The starting design is a 64-residue minibinder that lays two helices against its target, a toxin-antitoxin system antitoxin component family protein from Sphingomonadales.

Target: MSVERIQELLGGEGLTGPLHNERDIVRLVRRGLPTQAVDHFLSTSGISFNALEPKVLSLRTFKRRKKLEQLLEQDESDRMLRVVGIVAAAEETFGSAEKAQEWLNRCSRALDGETPIAMADTDRGARAVEALLGRIGHGIAA

Starting design: SILEEIARILRRIIRALERKINEAEARARRKGHATERERREHSRLERLFWEAIELDLEVDAAQQ

This is the structural model for those sequences.
């Protein structure tokens, strides 16, 4: 998983601070994501807010935080980073943001008909998606 | 095994479809547009690509 790509998806160093390793991501999550980073992620990744709602982030809460210029809470930021991490991993696997976006929004029989992005509503679901990406990456690279 | 051979064939198909998709996208970028026929063929190639990915995952699961 590319920490650099995660930073880019979240709007760059100006919004996240410098990210060099997983410890920096932990610090970011504890500090809280700015709503602008979430906006940048959605616009860049093509993920709709509906895919995040309600279990990753509710629209009502997000709008309130944006209006009040508040950072996301730690738990909200952690769930958002789970999704951002999956997007980054998919882009790495397929070598294309466009293919990654398409796969993430496509129902998969390997996920019992769920989309990969819907599986990101839990940590276990996100790990299952990452495992699928690993299998796909090995197949394509060979 | 039969499953290993099927997996090898699927991966060759996946790579070939990816090349064709990339070529179609590159052509459209050079021209600045795609005709309706080109868009339909691109969509067909993408559907085949994603179905092949799904089949590869199923074959992989069967080998576990």
């Amino acid at each position: 998983m590319s920490v650099e790509r995660i930073q880019e998806l979240l709007g760059g160093e100006g919004l996240t601070g410098p990210l060099h390793n997983e410890r920096d991501i932990v610090r970011l999550v504890r500090r809280g994501l700015p709503t602008q980073a979430v906006d940048h992620f959605l616009s860049t990744s093509g993920i709709s807010f509906n895919a995040l709602e309600p279990k990753v982030l509710s629209l009502r809460t997000f709008k309130r935080r944006k209006k009040l210029e508040q950072l996301l809470e730690q738990d909200e930021s952690d769930r958002m980073l789970r999704v951002v991490g999956i997007v980054a991993a998919a882009e790495e696997t397929f070598g294309s943001a466009e293919k990654a976006q398409e796969w993430l929004n496509r129902c998969s029989r390997a996920l019992d008909g769920e989309t990969p992005i819907a599986m990101a509503d839990t940590d276990r679901g996100a790990r299952a998606v990452e495992a699928l990406l690993g299998r796909i990456g090995h197949g394509i690279a060979a | 095994s039969i499953l290993e051979e099927i997996a090898r064939i699927l991966r060759r198909i996946i790579r070939a479809l990816e090349r064709k998709i990339n070529e179609a996208e590159a052509r459209a970028r050079r021209k600045g547009h795609a005709t309706e026929r080109e868009r339909r063929e691109h969509s067909r190639l993408e559907r085949l690509f994603w179905e092949a990915i799904e089949l590869d995952l199923e074959v992989d699961a069967a080998q576990q």

Helix 2 sets F49, W50, I53 and L57 against a largely nonpolar target surface that includes F94, W103, L132 and I136, while its acidic residues meet target R109 and R135. Helix 1 reaches target K99, G139 and A142. Throughout, residues numbered 94 and above are the target's, and the rest are the binder's. All structures and binding effects here are computed, not measured.

Trial 1, D to Y at position 56 in the binder, is expected to raise affinity for the target. The helix 2 aspartate has no lasting partner, whereas tyrosine rests on target G139, whose lack of a side chain probably lets the ring approach. Although E51 loses its salt bridge to R109, this becomes the running best.

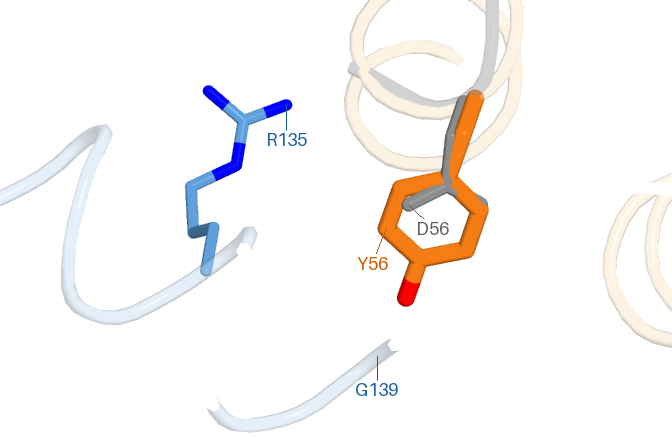
D to Y at position 56 near target R135 and G139, with the old side chain gray, the new one orange and target residues blue. Throughout, dashed lines are the polar contacts of just the one model drawn; the text counts only contacts that most of the models share.

Trial 2 makes E to Q at position 46, and in silico its affinity is on par with the running best. Glutamine removes a negative charge beside target E98 and E102 and hydrogen bonds to E102. That apparently counts for little, and E46 stays.

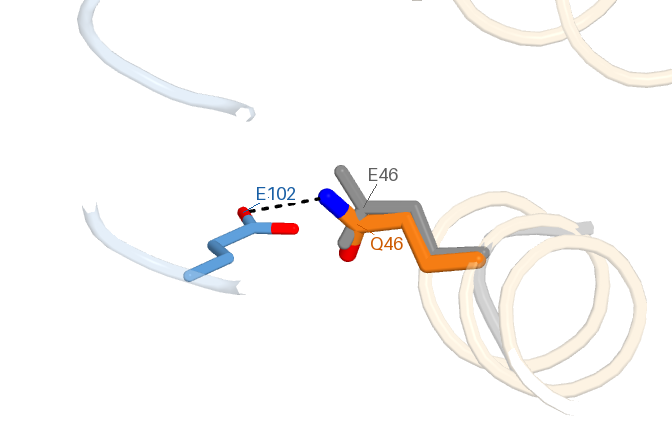
E to Q at position 46, beside target E102.

With W to L at position 50 and D to Y at position 60 in trial 3, the modelled association seems to deteriorate sharply. Leucine loses tryptophan's contacts with target F94 and K99 and its hydrogen bond to E102, while tyrosine trades a salt bridge with R135 for packing. Either loss could be responsible, and neither replacement is kept.

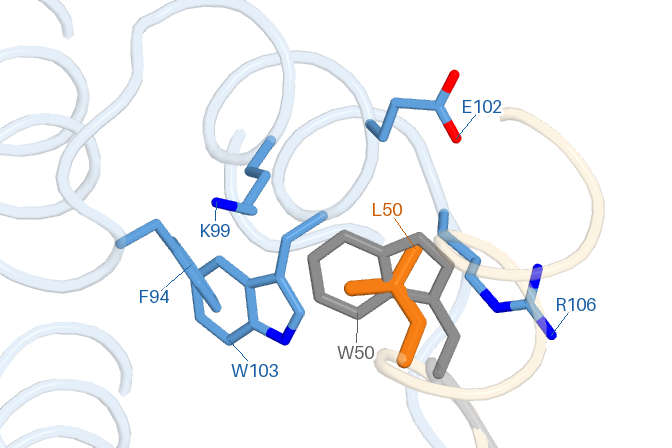
W to L at position 50, among target F94, K99, E102, W103 and R106.

Trial 4, I to F at position 53 with L to V at position 57, is expected to lower affinity greatly. Both original side chains touch target I136, and L57 also reaches L132 and R135. The variant cannot be placed reliably on the target, so a spoiled nonpolar fit is only an inference. The running best stands.

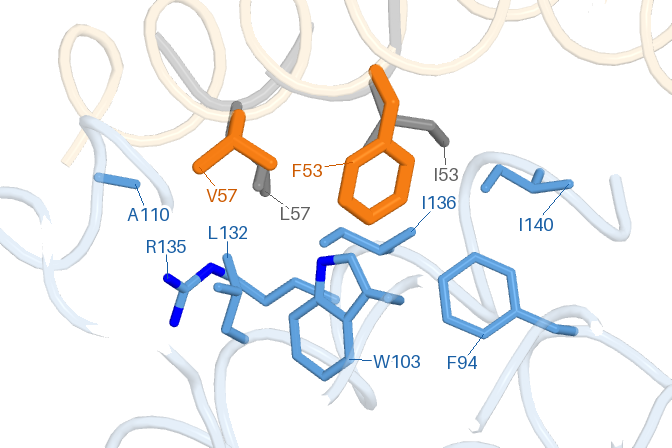
I to F at position 53 and L to V at position 57, near target L132, R135 and I136.

Trial 5 combines E to K at position 46 with W to F at position 50, and computed affinity improves over the running best. Lysine turns repulsion from target E98 and E102 into salt bridges with both. Phenylalanine gives up the hydrogen bond to E102 but, unlike leucine, retains all of tryptophan's packing partners. Both carry forward, their separate contributions unknown.

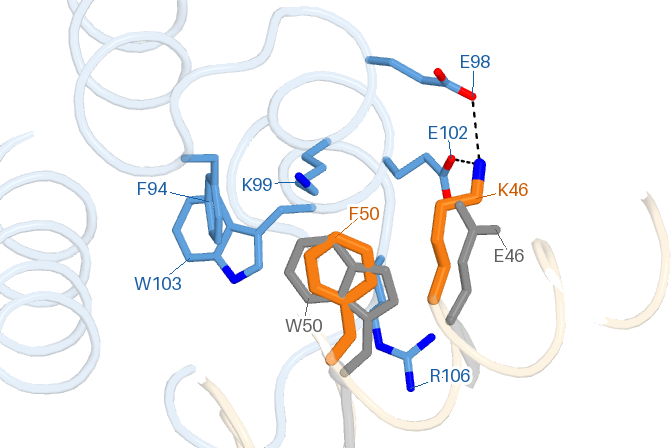
E to K at position 46 and W to F at position 50, near target E98, E102 and W103.

With E to Y at position 18 and L to T at position 55 in trial 6, the predicted association seems to improve. On helix 1, glutamate only grazes target F94, K99 and I140; tyrosine settles against them and hydrogen bonds to the F94 backbone, plausibly filling a gap. Position 55 just brushes R109 either way. Elsewhere, binder E25 gains a salt bridge to K99. Both replacements are kept.

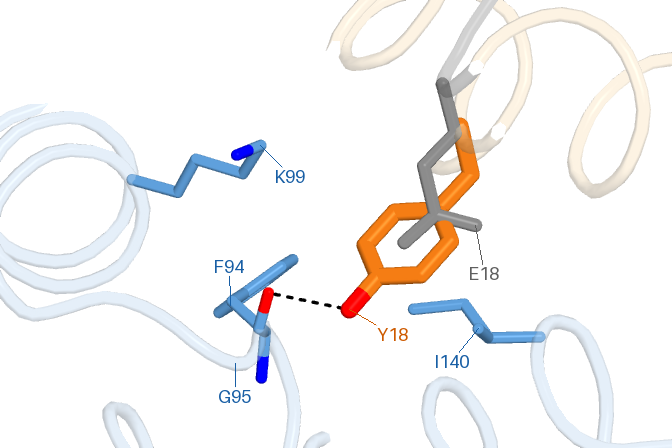
E to Y at position 18, among target F94, G95, K99 and I140.

Trial 7, E to W at position 25 with A to Q at position 61, is expected to lower affinity. Tryptophan finds no stable contact, and position 61 stays at the fringe of target R135. The glutamate's salt bridge to K99 may therefore outweigh its closeness to acidic E98. Both replacements are dropped.

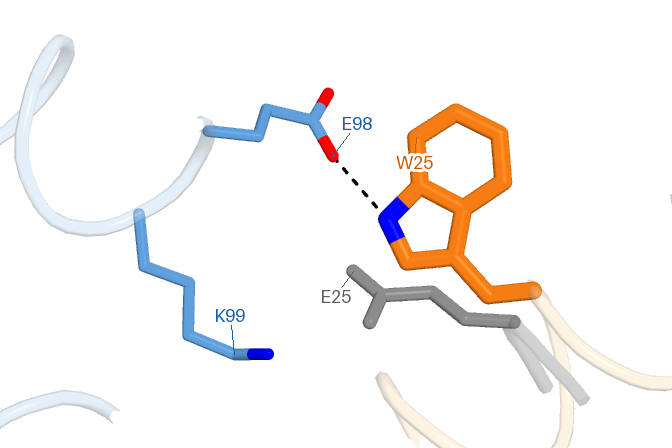
E to W at position 25, near target E98 and K99.

Trial 8 makes D to E at position 60, and in silico its affinity roughly matches the running best. The longer acid preserves the salt bridge with target R135 and adds packing, to no evident benefit. D60 stays.

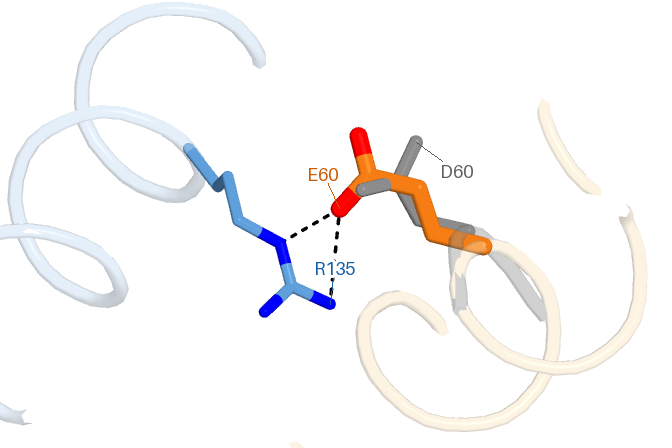
D to E at position 60, beside target R135.

With I to F at position 53 and L to Y at position 57 in trial 9, the modelled association seems to weaken greatly. Phenylalanine adds contact with target I140. Tyrosine gains A110 but loses I136 and a backbone hydrogen bond to R135, and binder F50 slips off K99. The rings may be too bulky for this stretch, and neither is kept.

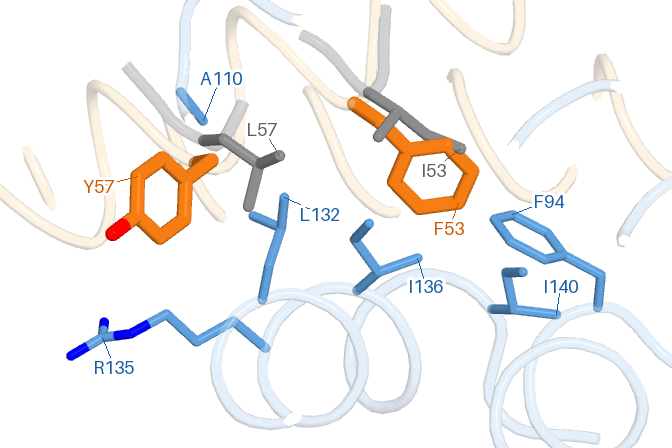
I to F at position 53 and L to Y at position 57, near target A110, I136 and I140.

Trial 10, F to I at position 49 with E to W at position 54, is expected to lower affinity sharply. In the running best, F49 leans on target F94, and E54 hydrogen bonds to S108 and the R109 backbone. Tryptophan probably cannot mimic the carboxylate, but the variant has no dependable placement to show this and is set aside.

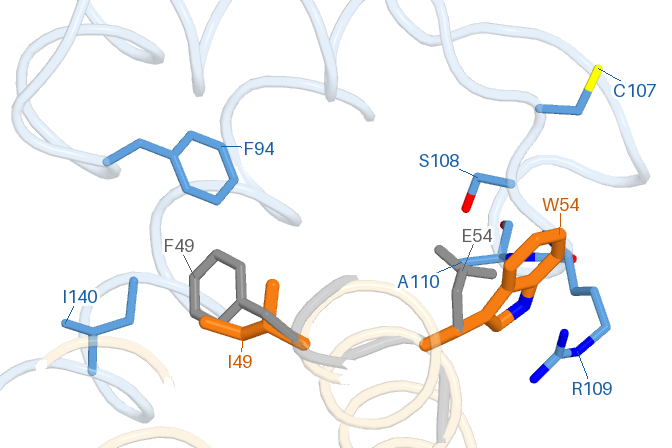
F to I at position 49 and E to W at position 54, overlaid on the earlier pose near target F94, S108 and R109.

Trial 11 pairs R to W at position 11 with E to A at position 58, and computed affinity is level with the running best. Tryptophan extends the contact at target G139 to I136 and I140. Alanine forfeits the salt bridge to R109, however, and binder Y56 and L57 leave G139 and R135 respectively. Gains and losses may cancel, and neither replacement is adopted.

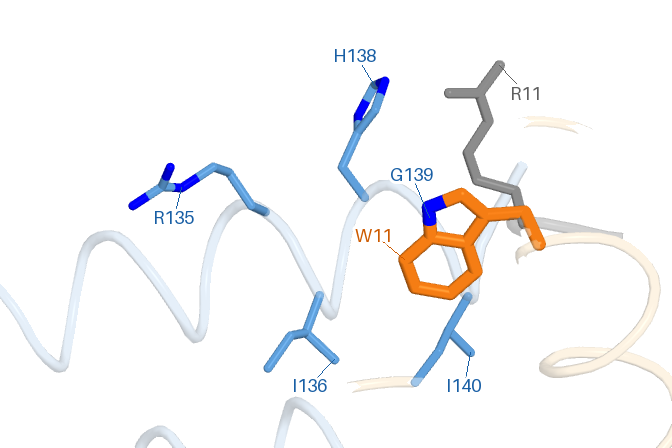
R to W at position 11, near target I136, G139 and I140.

With R to I at position 15 and I to W at position 53 in trial 12, the predicted association seems to deteriorate severely. Isoleucine loses arginine's contact with target A142 and hardly reaches I140. Tryptophan keeps I136 but exchanges F94 for G139 and I140, again suggesting that a ring fits poorly here. The running best is unchanged.

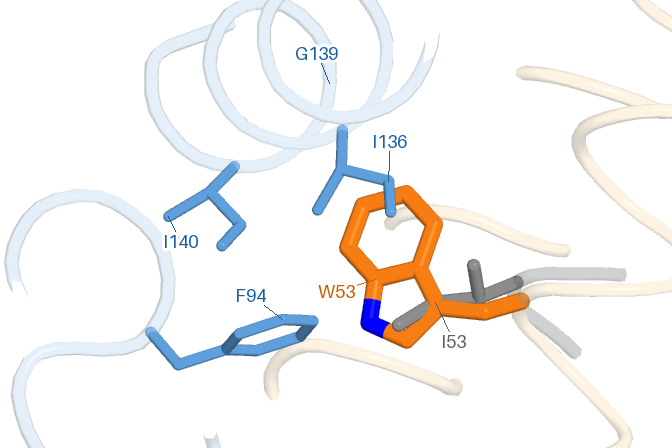
I to W at position 53, among target F94, I136, G139 and I140.

Trial 13, F to Y at position 50 with D to L at position 60, is expected to raise affinity. Tyrosine no longer packs against target F94 and K99, but hydrogen bonds to E102 and the K99 backbone while staying against W103 and R106. Leucine swaps the R135 salt bridge for packing, perhaps along the arginine's nonpolar stem. The pair joins the running best, with no way to divide the credit.

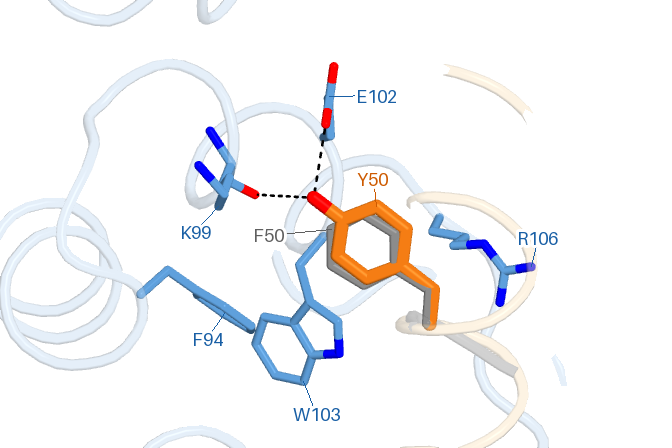
F to Y at position 50, among target F94, K99, E102, W103 and R106.

Trial 14 makes I to Q at position 6 and A to L at position 24, and in silico its affinity is on par with the running best. Neither helix 1 position steadily engages the target before or after, which likely explains the result. Neither replacement carries forward.

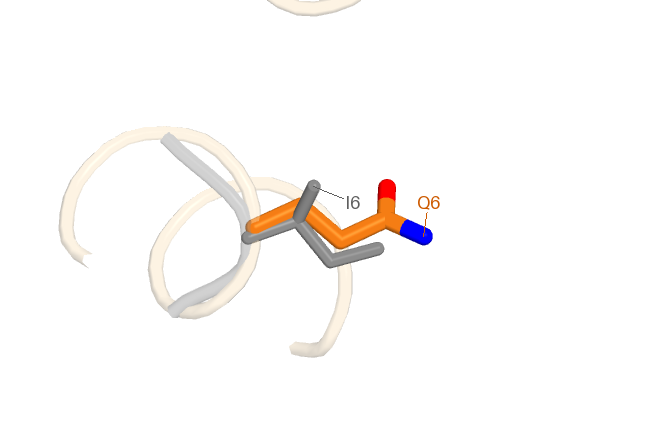
I to Q at position 6, with no target residue near enough to draw.

With K to H at position 46 and E to K at position 54 in trial 15, the modelled association seems to worsen greatly, and no trustworthy arrangement of the complex emerges. Histidine, mostly neutral, would presumably give up the salt bridges to target E98 and E102. Lysine would put positive charge beside R109, where glutamate accepts hydrogen bonds. Both are discarded.

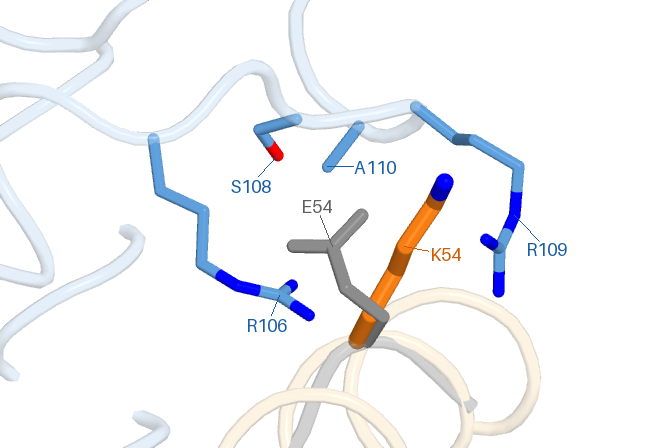
E to K at position 54, overlaid on the earlier pose near target R106, S108 and R109.

Trial 16, R to M at position 15 with F to Y at position 49, is expected to lower affinity. Methionine holds target I140 but loses the packing and backbone hydrogen bond at A142, and binder Y18 comes off I140. Either ring at position 49 meets F94, so the contacts reveal nothing about the added hydroxyl. Neither is kept.

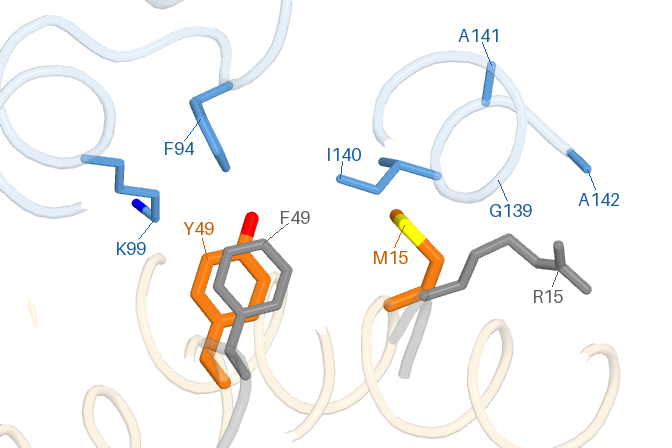
R to M at position 15 and F to Y at position 49, near target F94, I140 and A142.

The best design overall comes from trial 13 and carries Y18, K46, Y50, T55, Y56 and L60. It is predicted to bind far better than the start, with a confidently modelled interface.

Final design: SILEEIARILRRIIRALYRKINEAEARARRKGHATERERREHSRLKRLFYEAIETYLEVLAAQQ

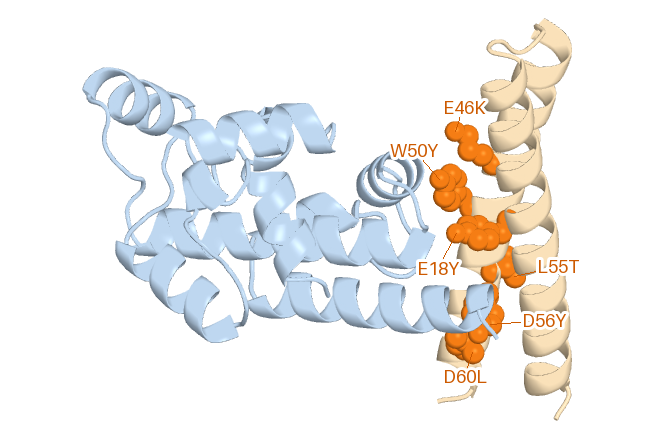
The final complex, with the target pale blue, the binder pale orange and side chains that differ from the start as orange spheres.

Against this target, the predictions favor an aliphatic center, binder I53 and L57 over target I136, flanked by rings: Y18 and F49 at target F94, an aromatic at position 50 against W103 and R106, and Y56 on G139. Only Y56 shows its predicted benefit in isolation. Around this center they favor complementary polar groups: K46 facing target E98 and E102, E25 at K99, E54 at S108 and the R109 backbone, and R15 at A142. Position 60 accommodates an acid or leucine against R135.

What the predictions disfavor is inferred from paired replacements: rings at position 53, valine or tyrosine at 57, leucine at 50, tryptophan or lysine at 54, and giving up the polar contacts at 15 and 25.